Client: The target is universal stress protein YxiE from Nitrososphaerota: MVGKISKILVPLDGSSNSFRGLDMAIHMARESHSTITGIYILGITKPRTNDPITPVEKILLEHAQKIMKKAKLKAAKKGIVFFDRVSYGDEGKRIVEIADKNNFDMIVIGSRGMGAAKEMFLGSTSNYVLHKSKKPVLIAK

The starting nanobody is: QLQLVESGGGLVQAGGSMRLSCAASRNTANFLVGWHRQAPGKQRELVAKIARGIISYADSVKGRFTISRDNTKNTVYLQMNSLKVEDTAVYYCAATPARANPPYWGQGTQVTVSS

A model of the two together, with the target as the first chain:
Amino acid sequence: MVGKISKILVPLDGSSNSFRGLDMAIHMARESHSTITGIYILGITKPRTNDPITPVEKILLEHAQKIMKKAKLKAAKKGIVFFDRVSYGDEGKRIVEIADKNNFDMIVIGSRGMGAAKEMFLGSTSNYVLHKSKKPVLIAK
Amino acid sequence: QLQLVESGGGLVQAGGSMRLSCAASRNTANFLVGWHRQAPGKQRELVAKIARGIISYADSVKGRFTISRDNTKNTVYLQMNSLKVEDTAVYYCAATPARANPPYWGQGTQVTVSS
Repeated sequence: MVGKISKILVPLDGSSNSFRGLDMAIHMARESHSTITGIYILGITKPRTNDPITPVEKILLEHAQKIMKKAKLKAAKKGIVFFDRVSYGDEGKRIVEIADKNNFDMIVIGSRGMGAAKEMFLGSTSNYVLHKSKKPVLIAK
Repeated sequence: QLQLVESGGGLVQAGGSMRLSCAASRNTANFLVGWHRQAPGKQRELVAKIARGIISYADSVKGRFTISRDNTKNTVYLQMNSLKVEDTAVYYCAATPARANPPYWGQGTQVTVSS
């Protein structure tokens, strides 16, 4: 039995699978009156202190921002409060860490991301999150 | 660290088509990947590039060449249509990381367009 759900974490990477995860989370948020936090993990190392943003990094960040804007609009059209977050690092580890430390009630994640082979049941990020998260995890197919 | 292997080059008649492949040893989703070419006696020039939100082409190949990516195979393609003798060059794949220069380069693949 799921307890009271107020905060839902949705990892996004721009793939159709991640957006199916968002759609499922929006449906659940409407029923439970939850907020959604969308998170995009930029899978590169965090820049060192005082490192300038490189041209390639700027392109990647702008891409992340476009995905988050699209996601925020989709949630807003359904009356759902959506917070966007862009972070650096290992995708699976960061998702689990954020869900725990920010007291999310559940994670809704697509079964595969941008780079996973289609014959895989779960992509590497989804598999890691499923096995390591102490929060409820919903896999959207 | 990152290895790039080009393939698909060879001899083709003018007006023909050819597809080049750039296979990466690991995921390049957070790299800017480009195709460059170097004709005899000329400087290496960028032909096409792809990053997440951006695809762009040199003016000399617009409408004839298409860059694309297969995320499941860690491979970037260059489809070359309506080939001209002037397209004869060694074609190189390059992947530029978000952090630190320089780019990673492949060994190149020869494309020869005959009349």

Where do they meet?

Consultant: At a target helix carrying V56, E57, I59, L60 and H63, and the loop before it. Binder L32, A51, R52, I54 and T96 rest on the helix, while N30, A98 and R99 span helix and loop. Numbering is sequential along each chain, with no antibody scheme. All structures and outcomes here are computed, and binding has not been measured.

Client: What does R to Y at position 52 of the binder do?

Consultant: Predicted affinity falls sharply. This CDR2 arginine lies against target L60 and H63, but the tyrosine variant has no reliable pose, so its contacts are unknown. The starting design remains the template, the best design so far.

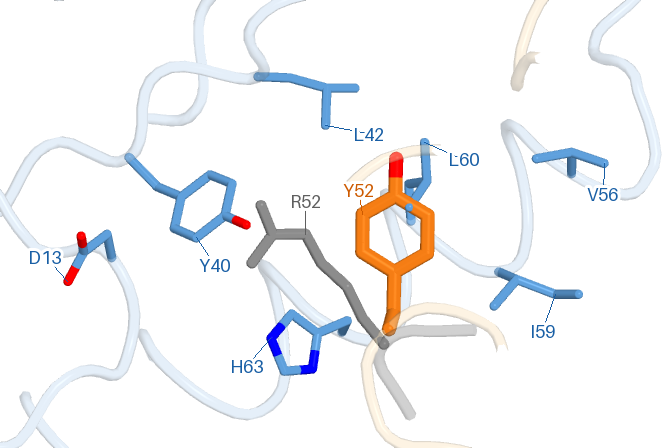
R to Y at position 52, overlaid on the template's pose near target L60 and H63, with the old side chain gray, the new orange and target residues blue. These views use one predicted model apiece and draw its polar contacts as dashes; the discussion ignores those that don't recur across predictions.

Client: And P to L at position 97?

Consultant: It brings a large fall in predicted affinity. Binder P97 only grazes target V56, and the variant cannot be placed with confidence. Proline's rigidity may help shape CDR3.

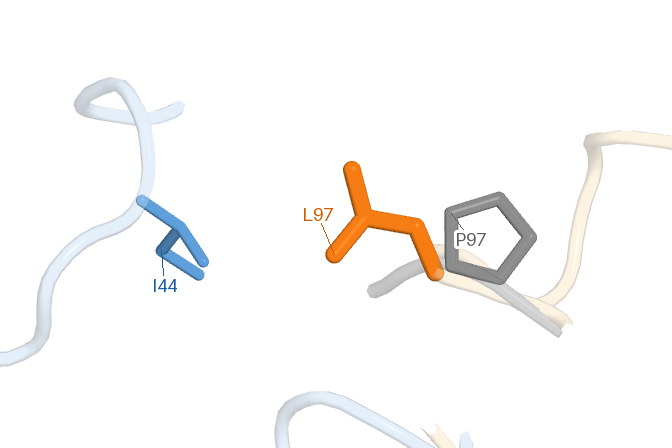
P to L at position 97, overlaid on the template's pose near target I44.

Client: What about I to T at position 54 with T to Q at position 96?

Consultant: Predicted affinity falls steeply. In the template, binder I54 meets target I59 and binder T96 meets target V56; the variant's placement is uncertain. More polar side chains may suit this greasy surface poorly, though neither mutation is tested alone.

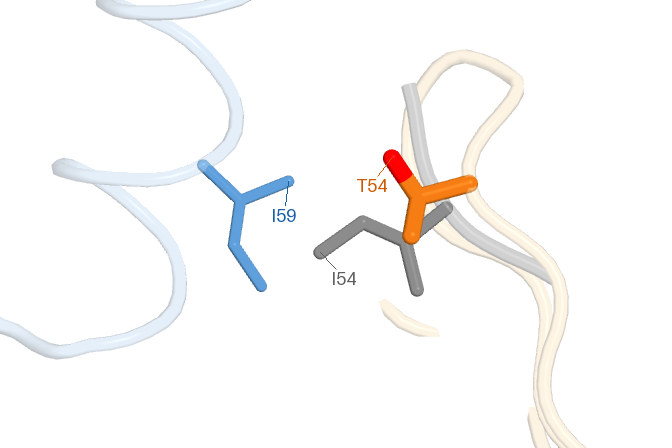
I to T at position 54, overlaid on the template's pose beside target I59.

Client: How about G to H at position 53, S to D at position 56 and N to I at position 101?

Consultant: Together they make predicted affinity fall. Binder G53 skims target I59 and H63, and the other two positions have no lasting contact. With no dependable pose for the variant, the contacts leave this unexplained.

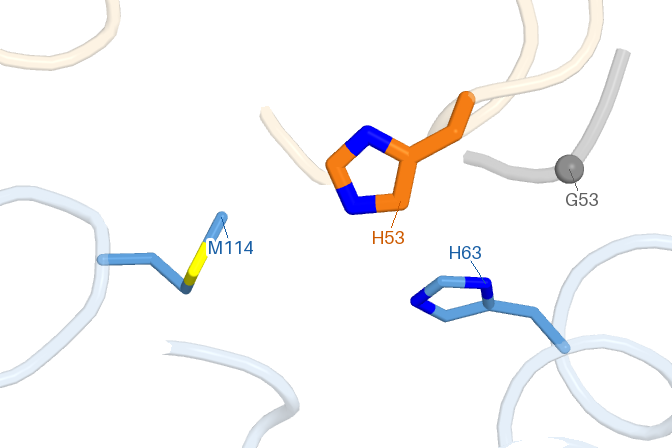
G to H at position 53, overlaid on the template's pose near target H63 and M114.

Client: What follows from R to K at position 52, A to R at position 98 and R to L at position 99?

Consultant: Predicted affinity falls a long way, and no trustworthy pose emerges. Besides altering R52, this enlarges binder A98, which nestles against target I44 and E57, and removes binder R99's salt bridge to that glutamate. Crowding or lost charge pairing could contribute.

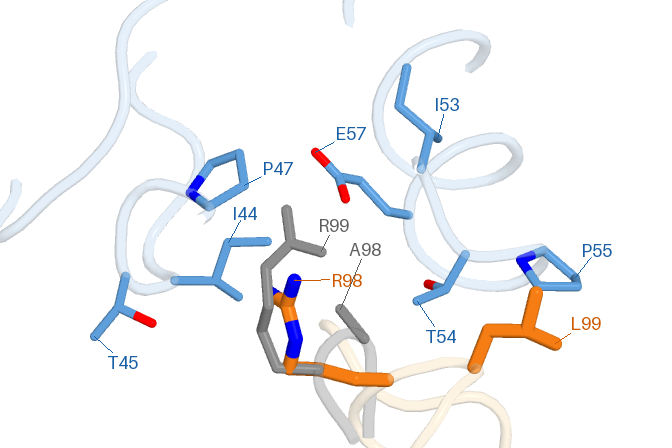
R to L at position 99 and A to R at position 98, overlaid on the template's pose near target I44, P47 and E57.

Client: And A to L at position 51, S to D at position 56 and N to I at position 101?

Consultant: Predicted affinity rises, and all three enter the template. Where alanine reaches only target I59, leucine covers V56, I59 and L60. Binder positions 56 and 101 still lack steady contacts, so fuller hydrophobic packing is a plausible cause, though it is not isolated.

The pose also shifts. Binder R52 gains a hydrogen bond to the target's L42 backbone, binder I54 reaches target H63, and binder L32 trades target V56 for I59. Binder N30 loses its packing against target I44 and L60.

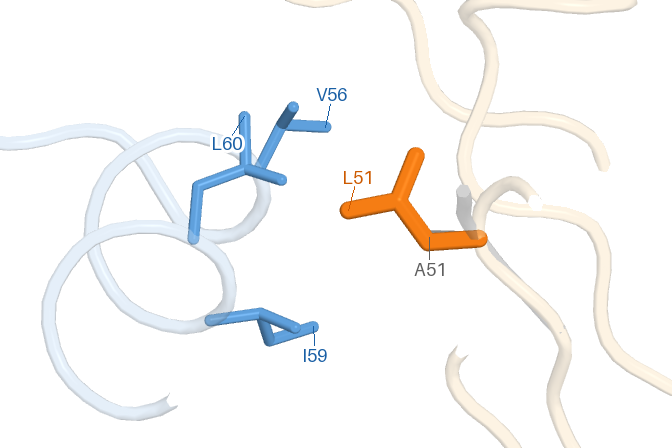
A to L at position 51 beside target V56, I59 and L60, with the old binder overlaid on the new pose.

Client: What about T to I at position 28 with G to H at position 53?

Consultant: The pair gives a rise in predicted affinity and is carried forward. Position 28 has no stable contact either way, while histidine settles against target M114, which glycine only brushes. That may outweigh the loss here of binder R99's salt bridge. H53 also appears in an earlier losing variant, so its value may depend on the accompanying mutations or pose.

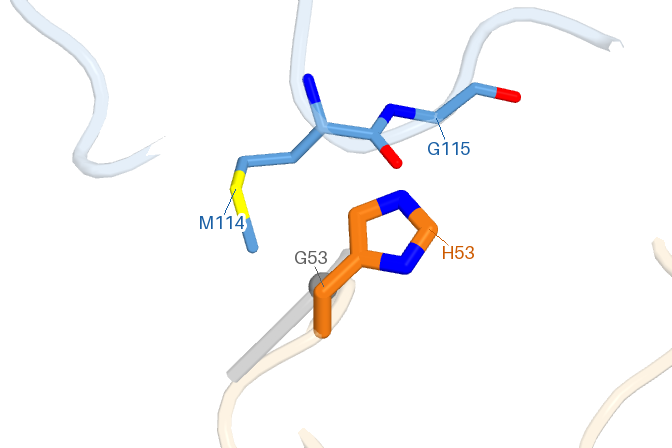
G to H at position 53 beside target M114 and G115.

Client: And P to T at position 102?

Consultant: Predicted affinity rises, making this the template. Neither residue holds a target contact, but binder L32 now meets target P55, and binder R99 lies against target P47 and hydrogen-bonds to the T45 backbone. Replacing proline may let CDR3 settle differently. This template also shows R99's salt bridge to target E57.

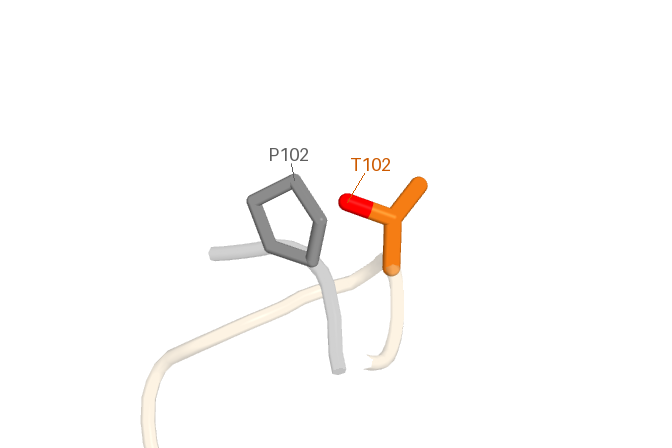
P to T at position 102, with no target residue near enough to draw.

Client: What does A to E at position 100 do?

Consultant: Predicted affinity is essentially unchanged, so the template stays. Both residues merely graze target T54 and P55, which suggests room for a charge but little to gain from it.

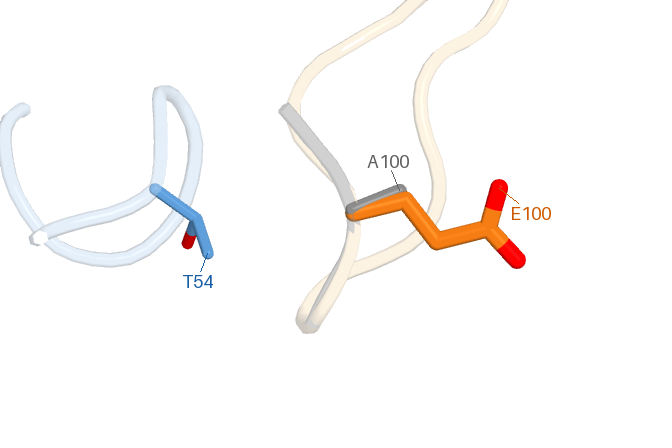
A to E at position 100 near target T54.

Client: How about L to I at position 32, R to Y at position 52 and I to S at position 54?

Consultant: There is a steep fall in predicted affinity, with no reliable pose. In the template, binder L32 and I54 flank target I59, while binder R52 hydrogen-bonds to the backbone of target L42 and G43. Serine offers less hydrophobic surface, and tyrosine alone does badly in the starting design, but the blame cannot be divided.

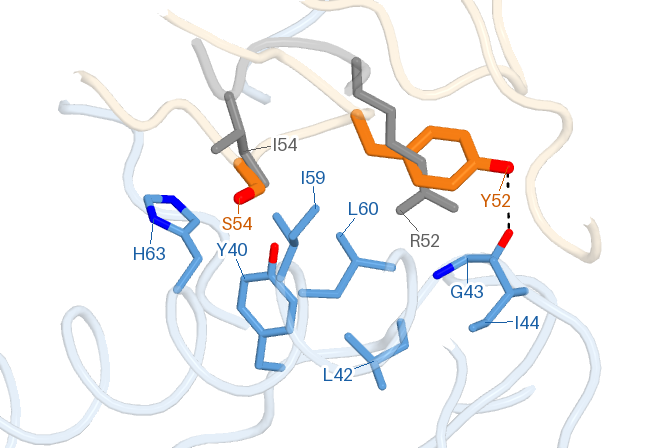
R to Y at position 52 and I to S at position 54 near target L42, G43, I59 and H63.

Client: And R to I at position 52 alone?

Consultant: Predicted affinity falls. Isoleucine keeps neither arginine's backbone hydrogen bonds nor its contact with target L60. Taken with the tyrosine result, this suggests a need for a long, flexible hydrogen-bond donor.

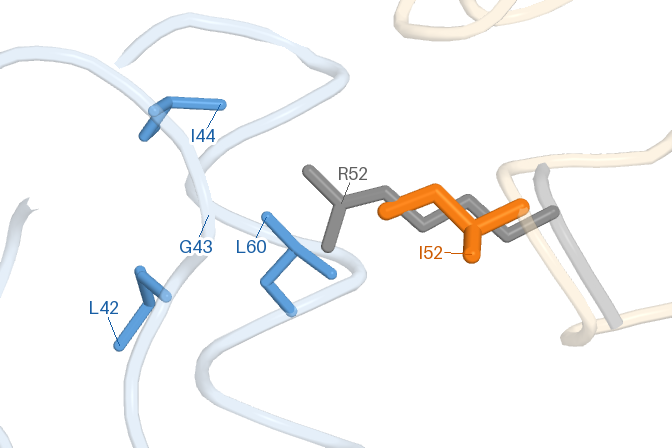
R to I at position 52 near target L42, G43 and L60.

Client: What about L to Y at position 32 with A to Y at position 98?

Consultant: Predicted affinity falls heavily. Both tyrosines keep their predecessors' packing partners, but position 98 swaps its backbone hydrogen bond with target T54 for a bond to the T45 backbone. Binder K49 loses target I59, and binder R99 loses target P47 and the E57 salt bridge. The bulky rings may displace their neighbours.

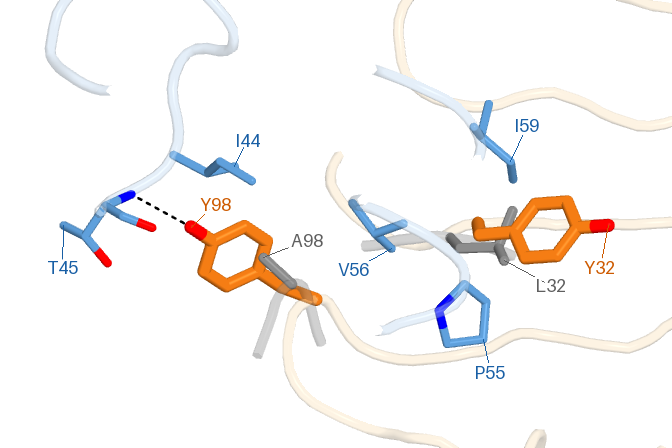
A to Y at position 98 and L to Y at position 32 near target I44, T45, P55 and I59.

Client: And V to I at position 33, A to S at position 100 and I to N at position 101?

Consultant: Predicted affinity holds about level, and the template stands. Position 33 makes no steady contact, and 100 remains peripheral. Binder I101, which in this template rests on target P52 and T54, gives way to an asparagine that only skims them, so that packing seems dispensable.

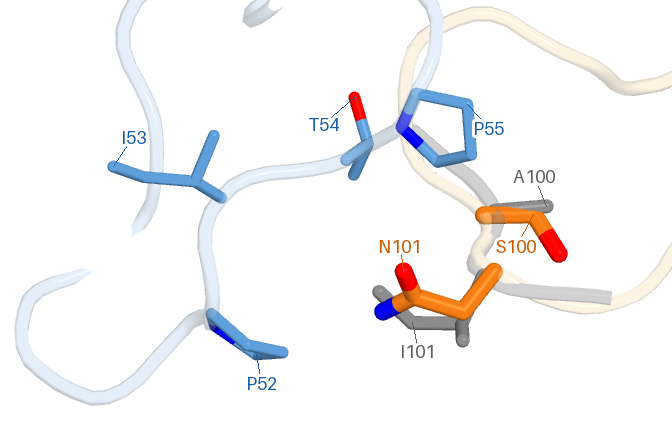
I to N at position 101 and A to S at position 100 near target P52, I53, T54 and P55.

Client: What comes of P to L at position 97, R to G at position 99 and I to N at position 101?

Consultant: A fall in predicted affinity. Glycine gives up arginine's contacts with target T45, P47 and E57, and binder A98 loses its hold on target I44 and T54. Binder L97 and N101 touch only lightly. Losing R99 is a plausible cause, but so is L97, which is harmful alone in the starting design.

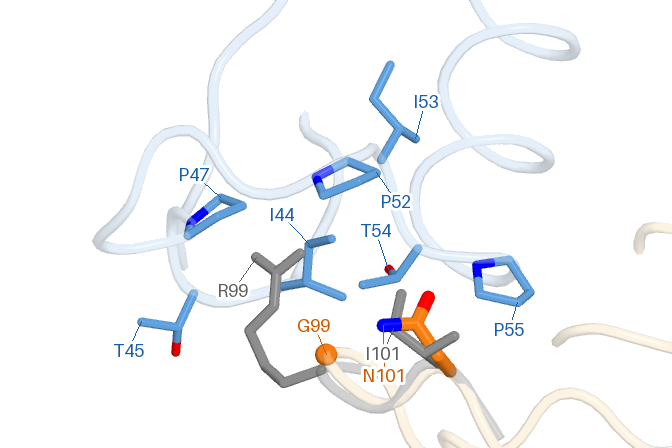
R to G at position 99 and I to N at position 101 near target T45, P47, T54 and E57.

Client: And L to V at position 51, D to S at position 56 and I to Y at position 101?

Consultant: Predicted affinity hardly moves, and the template is retained. Valine keeps target V56 and I59 but misses L60, serine makes no lasting contact, and tyrosine adds a hydrogen bond to the target's P52 backbone. Among other adjustments, binder R52 exchanges its bond to target L42 for a salt bridge with E91. Gains and losses may cancel.

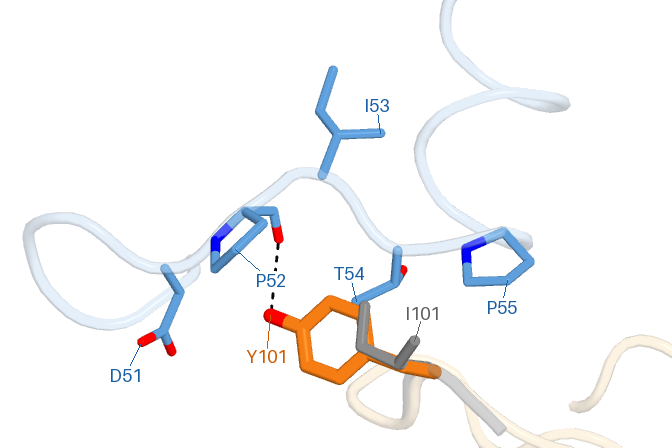
I to Y at position 101 near target P52 and T54.

Client: Which design is best overall?

Consultant: The template carrying I28, L51, H53, D56, I101 and T102, with a confidently modelled interface and predicted affinity far above the start: QLQLVESGGGLVQAGGSMRLSCAASRNIANFLVGWHRQAPGKQRELVAKILRHIIDYADSVKGRFTISRDNTKNTVYLQMNSLKVEDTAVYYCAATPARAITPYWGQGTQVTVSS

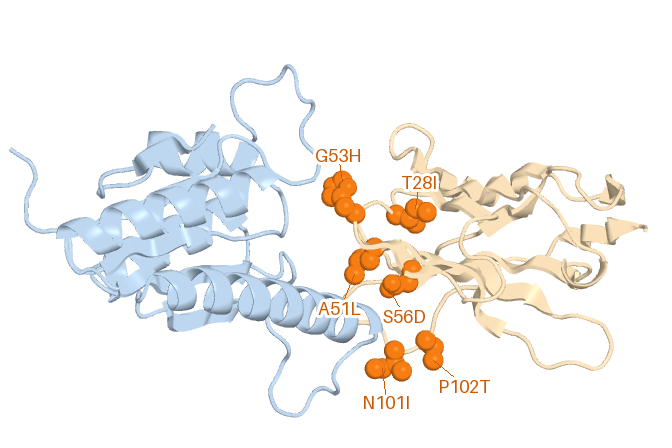
The whole final complex, with the target pale blue, the binder pale orange and side chains that differ from the start as orange spheres.

Client: What does this target want from a binder?

Consultant: The predictions favor aliphatic side chains at binder positions 32, 51 and 54, covering the target helix around I59. They favor arginines at 52 and 99, which reach the target's loop backbone, with R99 also pairing with target E57. Binder H53 adds contact with target M114 and G115, though its benefit is not isolated.

In CDR3, they favor proline at 97, a small residue at 98 and threonine over proline at 102, while 100 and 101 appear tolerant. They argue against replacing either arginine and, on the evidence of combined mutations, against small polar residues at 54 and bulky rings at 32 and 98.